Student: The target is an FGGY carbohydrate kinase N-terminal domain-containing protein from the FCB group, possibly just one domain: MRYALGIDLGTGSTKAVLIDESGDLIGRGQAEYPLYKPHLGWVEQDPEDWWRGLCESARQAIADIDPAQVACVGLSGQINGAVFVDRAGQPLQRVPIWLDHRSQAECNWAEQRAGDLLRERTLMRLGPVNTLAKVLWVKDHATDVYKQSRWMLLPKDWLRYRLTGQIAAEVSDASTTAAFDLHERQWSGEILEALEVNTELFQWSEP

The starting binder is a nanobody: EVQLVESGGGLVQAGGSLRLSCVASGITLSGKMMAWYRQPPGNERDWVATIQDDLAAYADSVKGRFTVSRDNAKNTLYLQMNSLEPEDTATYYCWDLHSGIWGQGTLVTVSS

Predicted structure:
Amino acid sequence: MRYALGIDLGTGSTKAVLIDESGDLIGRGQAEYPLYKPHLGWVEQDPEDWWRGLCESARQAIADIDPAQVACVGLSGQINGAVFVDRAGQPLQRVPIWLDHRSQAECNWAEQRAGDLLRERTLMRLGPVNTLAKVLWVKDHATDVYKQSRWMLLPKDWLRYRLTGQIAAEVSDASTTAAFDLHERQWSGEILEALEVNTELFQWSEP
Amino acid sequence: EVQLVESGGGLVQAGGSLRLSCVASGITLSGKMMAWYRQPPGNERDWVATIQDDLAAYADSVKGRFTVSRDNAKNTLYLQMNSLEPEDTATYYCWDLHSGIWGQGTLVTVSS
């Protein structure tokens, strides 16, 4: 008997479901974690809480089977966060998530500098909800984190890295970042250069 | 096949209210990150609100006036729009952030 484990990184909790080859639910798990709001308009999470939540929810879901029977693991979950990691893949700060609105000024600056390009490549106006806005904020206001970072990862891609040792992104998650060229289906070097962002932070994904 | 169908748009006077609906088929909305965007005439799509679970975030221009919600039993996303202003005139779209699927939109016109 072979099973599939699905893990959903939610904002308030991680949920895991175990299904068999027929698609029948065999087990489930859940683990909660907090939001941190250190300032007005800031909303952060600790990526180690996400890892703990994954491990706890997964253990619950597979409690009644031999773990070796799990044939695959699927990840889904929250998007638009920005996880800055060093060369070892270790997070350098708590992660501003999709609820975080600190970066409005950076969005205004980006609109003045590259608004037409952003709209042409992404088909939307940059807002604080987008991952790119958070990158701009970190570049300007958390320069030690920015300079120490080897990669900027999306939340579930950091968890995937933690599980596999490999760094990769899915196209659908990348499209919400406002840094992804929808026509070329790759990170837009033109956007990143126009906004003075280190393009090497994004040199980890292939669709 | 995933489909998102918006409704509830129309003509309303400034200060009025409307409730938009987005009915989903081919996907279950429970637990999904869903968003409302709007496209003013002659402009690009602007973010309005995002919801996941019981948490929501809003653009500054609509905060306090608009409320996003969902009814999992009806597989429907809602946008309650109060204290409408002429600047709220736009076609409103719902969006499934994970799949990248957009609805076809519903027009809201706010007259002065």
């Amino acid at each position: 008997m072979r099973y599939a484990l699905g893990i959903d990184l939610g904002t308030g909790s991680t949920k895991a479901v175990l299904i068999d080859e027929s698609g029948d639910l065999i087990g489930r798990g859940q683990a909660e974690y907090p939001l941190y709001k250190p300032h007005l308009g800031w909303v952060e999470q600790d990526p180690e809480d996400w890892w703990r939540g994954l491990c706890e929810s997964a253990r619950q879901a597979i409690a009644d089977i031999d773990p070796a029977q799990v044939a695959c693991v699927g990840l889904s979950g929250q998007i638009n966060g920005a996880v800055f990691v060093d060369r070892a893949g270790q997070p350098l700060q708590r992660v501003p998530i999709w609820l975080d609105h600190r970066s409005q000024a950076e969005c205004n600056w980006a609109e003045q500098r590259a608004g037409d390009l952003l709209r042409e490549r992404t088909l939307m106006r940059l807002g604080p909800v987008n991952t790119l806005a958070k990158v701009l904020w970190v570049k300007d206001h958390a320069t030690d984190v920015y300079k120490q970072s080897r990669w900027m990862l999306l939340p579930k891609d950091w968890l995937r890295y933690r599980l596999t040792g490999q760094i990769a992104a899915e196209v659908s998650d990348a499209s919400t970042t406002a840094a992804f060229d929808l026509h070329e289906r790759q990170w837009s070097g033109e956007i990143l250069e126009a906004l003075e962002v280190n393009t090497e932070l994004f040199q980890w994904s292939e669709p | 096949e995933v489909q998102l169908v918006e409704s509830g748009g129309g003509l309303v006077q400034a200060g009025g209210s409307l409730r938009l609906s987005c009915v989903a088929s081919g996907i279950t909305l429970s637990g999904k990150m869903m968003a409302w965007y709007r496209q003013p005439p002659g402009n690009e799509r602007d973010w309005v609100a995002t919801i996941q679970d019981d948490l929501a975030a809003y653009a500054d221009s609509v905060k306090g006036r608009f409320t996003v919600s969902r009814d999992n039993a009806k597989n429907t996303l809602y946008l309650q729009m109060n204290s409408l202003e002429p600047e709220d005139t736009a076609t409103y779209y719902c969006w499934d952030l994970h799949s990248g699927i957009w609805g076809q939109g519903t027009l809201v016109t706010v007259s002065s």

Where do they meet?

Tutor: Mostly at target loops. With each chain numbered sequentially, binder M33 in CDR1 and T50, Q52, L55 and A57 in CDR2 surround target W98. CDR3 reaches target M124, S172 and T176, while framework E44 and D46 form salt bridges with target R119 and R125. All structures and binding effects here are computational predictions, not measurements.

Student: What happens with M33->K and D53->E?

Tutor: The modelled interaction gets much weaker, and the mutant cannot be reliably placed. M33 rests against target Q78, I79 and W98, a largely nonpolar patch that probably disfavors lysine's charge. CDR2's D53 only grazes the target, though its replacement may contribute.

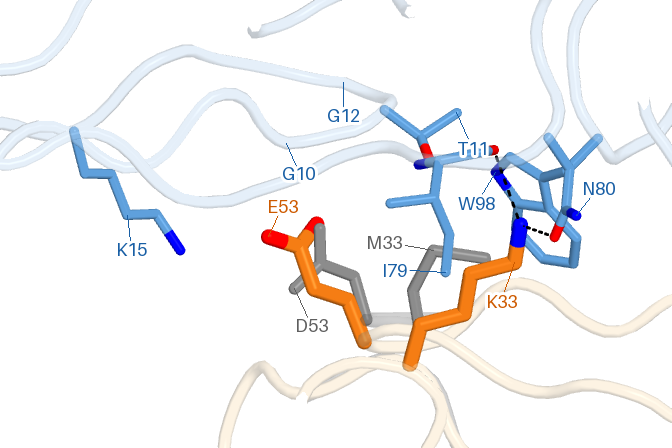
M33->K and D53->E near target K15, I79 and W98, with old side chains gray, new ones orange and target residues blue. Only one of the repeated predictions is pictured each time, with dashes for its possible hydrogen bonds; the text follows the consensus of the predictions, so the two can differ.

Student: And M33->I with Q52->H?

Tutor: That is predicted to be strongly deleterious, again without a dependable structure. Branched isoleucine may fit poorly where flexible methionine lies, and histidine may lose Q52's hydrogen bond to target T11.

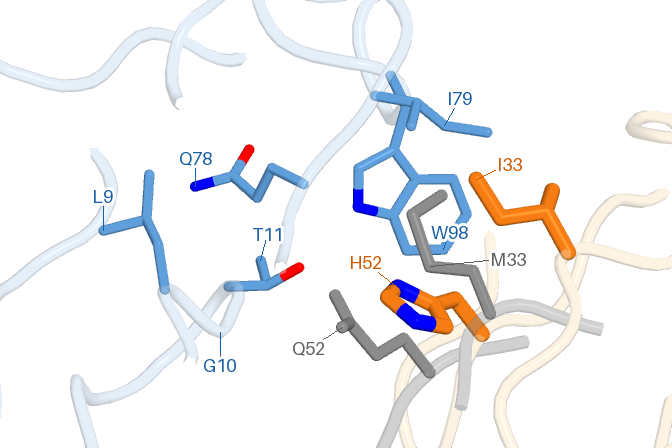
Q52->H and M33->I near target T11, I79 and W98.

Student: What about T50->S and I51->V in CDR2?

Tutor: They are predicted to be neutral, so the starting sequence stays. Each removes one carbon, yet serine still lies against target W98, and position 51 still only brushes it.

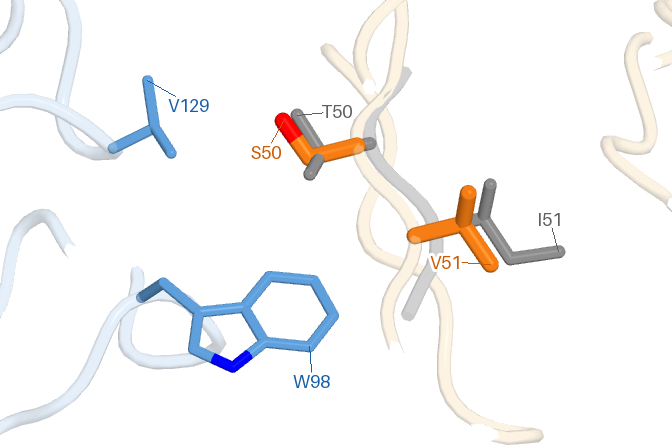
T50->S and I51->V beside target W98 and V129.

Student: How do Y58->K and L97->Q fare?

Tutor: They are expected to hurt, and their new contacts are uncertain. Polar glutamine may spoil the fit of CDR3's L97 against target T176. CDR2's Y58 hardly reaches target H101, but its replacement could matter too.

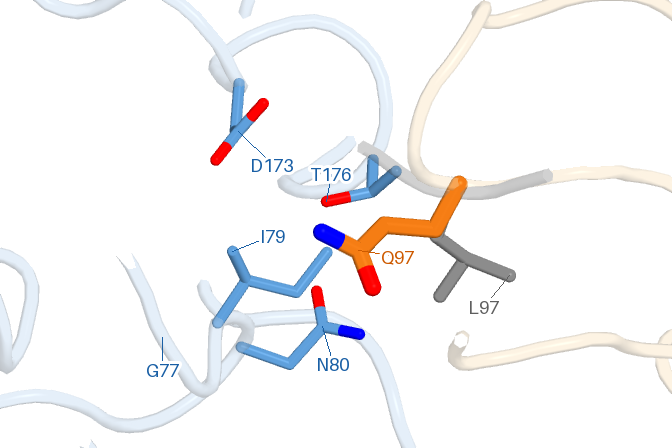
L97->Q near target I79 and T176.

Student: What do Q52->E and H98->N do?

Tutor: The modelled interaction gets stronger, making this mutant the working design. E52 keeps the hydrogen bond to target T11 and adds one to its backbone. In CDR3, N98 retains the main-chain bond to target S172 and gains one to the backbone of target G77. Either could help by engaging the loops' exposed peptide groups.

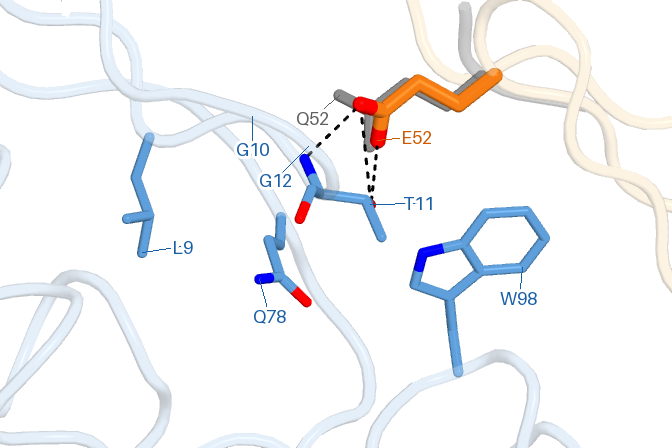
Q52->E beside target G10, T11 and W98.

Student: Then Y58->D with N98->Y?

Tutor: This pair is predicted to be deleterious. Position 58 stays peripheral, but Y98 loses the hydrogen bonds to target G77 and S172, perhaps because its ring cannot sit where the compact amide does.

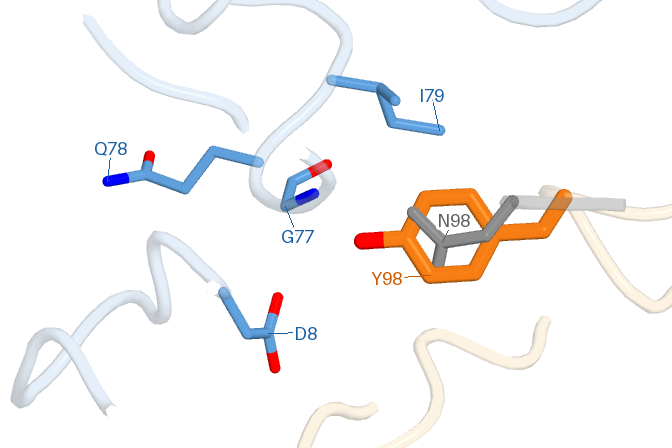
N98->Y near target G77, Q78 and I79.

Student: What comes of M33->E and I51->F?

Tutor: Predicted binding weakens. Glutamate only skims target Q78, I79 and W98, where methionine nestles, again suggesting that charge is unwelcome. Despite its size, F51 hardly engages target W98.

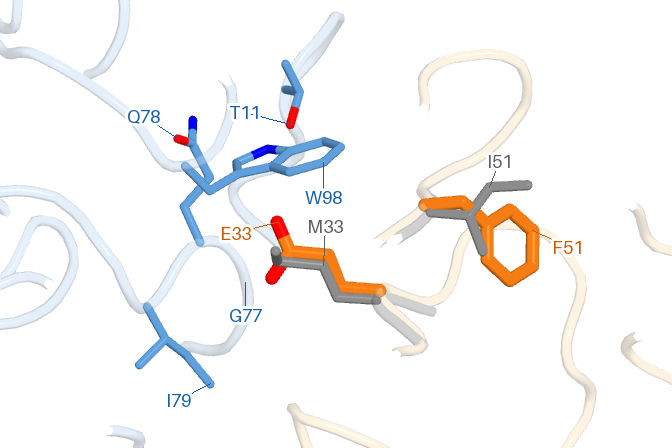
M33->E and I51->F near target Q78, I79 and W98.

Student: And E52->S with A57->L?

Tutor: These are expected to hurt badly, leaving no trustworthy arrangement. Serine may be too short to bond with target T11, while leucine may crowd target W98 and L99, which alanine already touches.

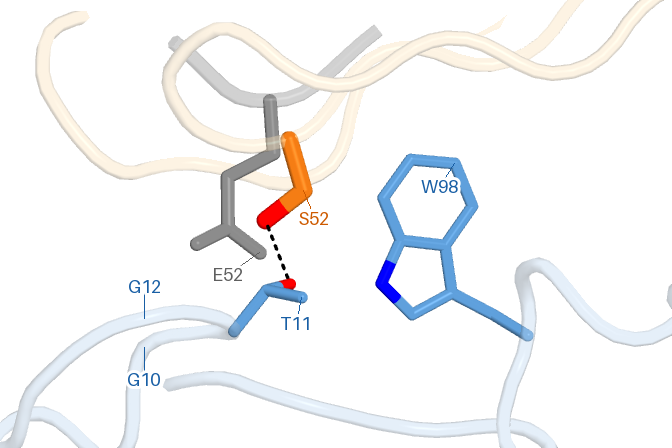
E52->S beside target T11 and W98.

Student: What about K32->R and M33->F in CDR1?

Tutor: They are predicted to be beneficial, and both enter the working design. F33 keeps methionine's partners and adds target G77, so its ring plausibly fills the space better. Neither residue at 32 makes a lasting contact. Elsewhere, binder L97 settles against target T176, while E52 loses some packing against target T11.

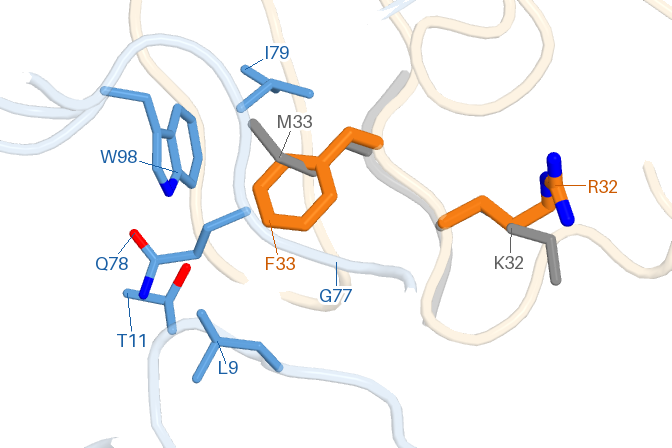
M33->F and K32->R with target G77, I79 and W98.

Student: How about T50->L with A57->I?

Tutor: The modelled interaction becomes far weaker. Both positions still touch target W98, and I57 adds target L99 and V129. However, binder N98 loses its hydrogen bonds, and binder Y37 leaves target M124. Extra bulk may shift the whole nanobody, trading distant contacts for local ones.

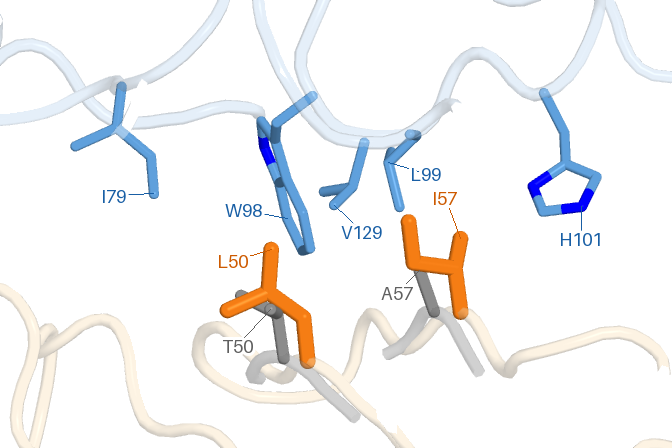
A57->I and T50->L near target W98, L99 and V129.

Student: What follows from A56->S and S99->G?

Tutor: They are expected to help, and the working design takes both. The contacts do not explain why: before and after, CDR2 position 56 only grazes target W98 and L99, as CDR3 position 99 does target S172.

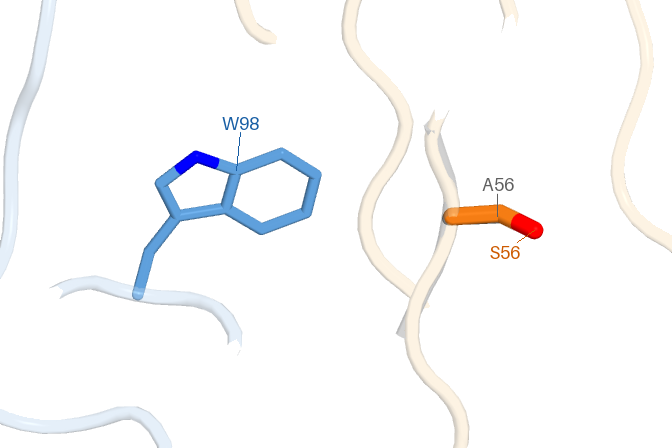
A56->S beside target W98.

Student: And L55->Y with L97->F?

Tutor: The prediction is deleterious. Y55 extends beyond target T11 and W98 to G12, L35 and L99, F97 touches target T176 as well as I79, and binder D53 gains a salt bridge with target K15. But binder E44 and W95 lose target M124, and binder R45 loses its backbone bond to target R125. The larger rings may pry that side loose.

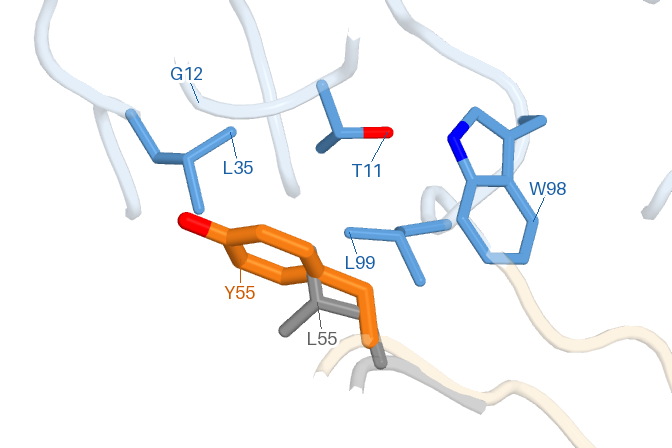
L55->Y among target T11, L35, W98 and L99.

Student: What do F33->Y and N98->T give?

Tutor: A much weaker modelled interaction. Y33 gains a hydrogen bond to target T11 but loses target G77, while T98 gives up asparagine's bonds and holds no stable contact. Binder E44 also leaves target M124. The lost CDR3 bonds are a plausible cause, though the added hydroxyl at 33 may also fit poorly.

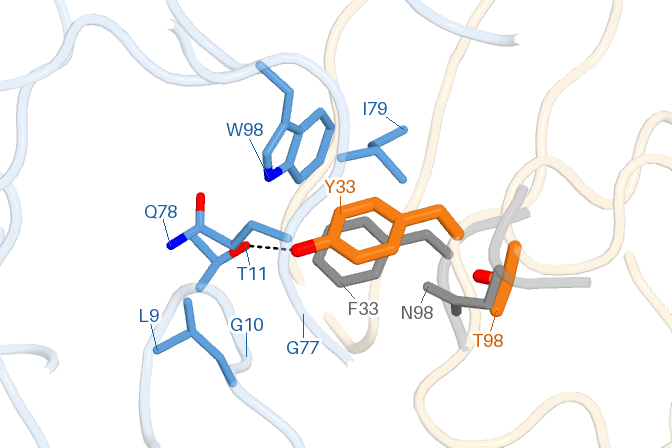
F33->Y and N98->T near target T11, G77 and W98.

Student: What about I51->T and D53->G?

Tutor: They are expected to make little difference, so the working design stands. Position 51 remains marginal to target W98, and glycine gives up only a faint contact with target K15.

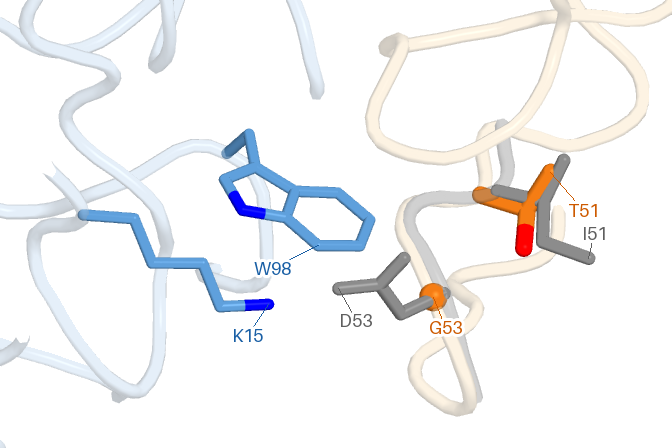
I51->T and D53->G with target K15 and W98.

Student: And F33->M with S56->A?

Tutor: Restoring these residues is expected to hurt. Methionine loses target G77, although binder E52 gains packing against target G10 and T11. Position 56 stays peripheral. This fits an advantage for phenylalanine, without separating it from serine's effect.

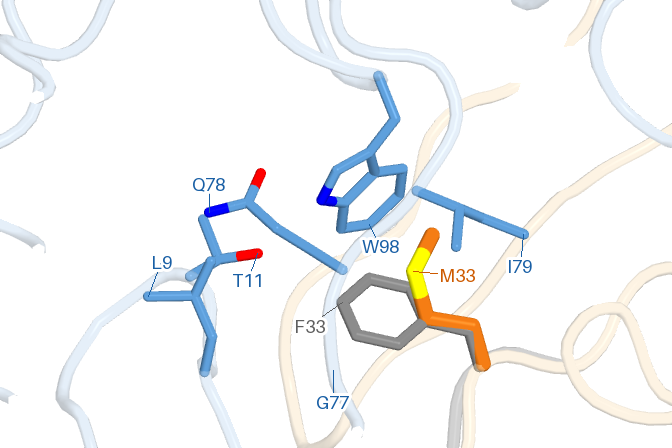
F33->M near target G77, I79 and W98.

Student: Which design comes out best overall?

Tutor: The working design carrying K32->R, M33->F, Q52->E, A56->S, H98->N and S99->G: EVQLVESGGGLVQAGGSLRLSCVASGITLSGRFMAWYRQPPGNERDWVATIEDDLSAYADSVKGRFTVSRDNAKNTLYLQMNSLEPEDTATYYCWDLNGGIWGQGTLVTVSS

Its predicted interaction is far better than the starting one, with moderate confidence in the interface.

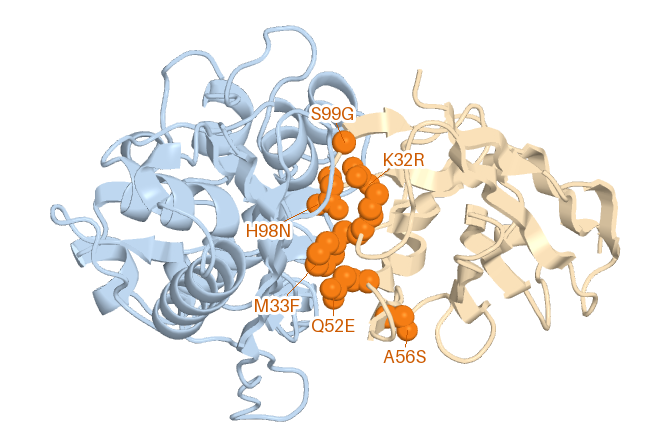
The final complex, with the target pale blue, the binder pale orange and side chains that differ from the start as orange spheres.

Student: So what does this target want from a binder?

Tutor: The predictions favor a nonpolar ring at binder 33 against target G77, Q78, I79 and W98, glutamate at 52 bonding to target T11, and a compact amide at 98 bonding to target G77 and S172. Around target W98, they favor small residues at binder 50 and 57 and leucine at 55, with another leucine at 97 beside target I79. They also favor preserving binder E44, R45, D46 and W95 along target L123 to R125, where salt bridges, backbone bonds and packing combine.

Because the replacements come in pairs, these individual preferences are inferences. The predictions argue against charge at binder 33, against losing the hydrogen bonds at 52 and 98, and against bulk that gains nearby contacts at the expense of the rest of the interface.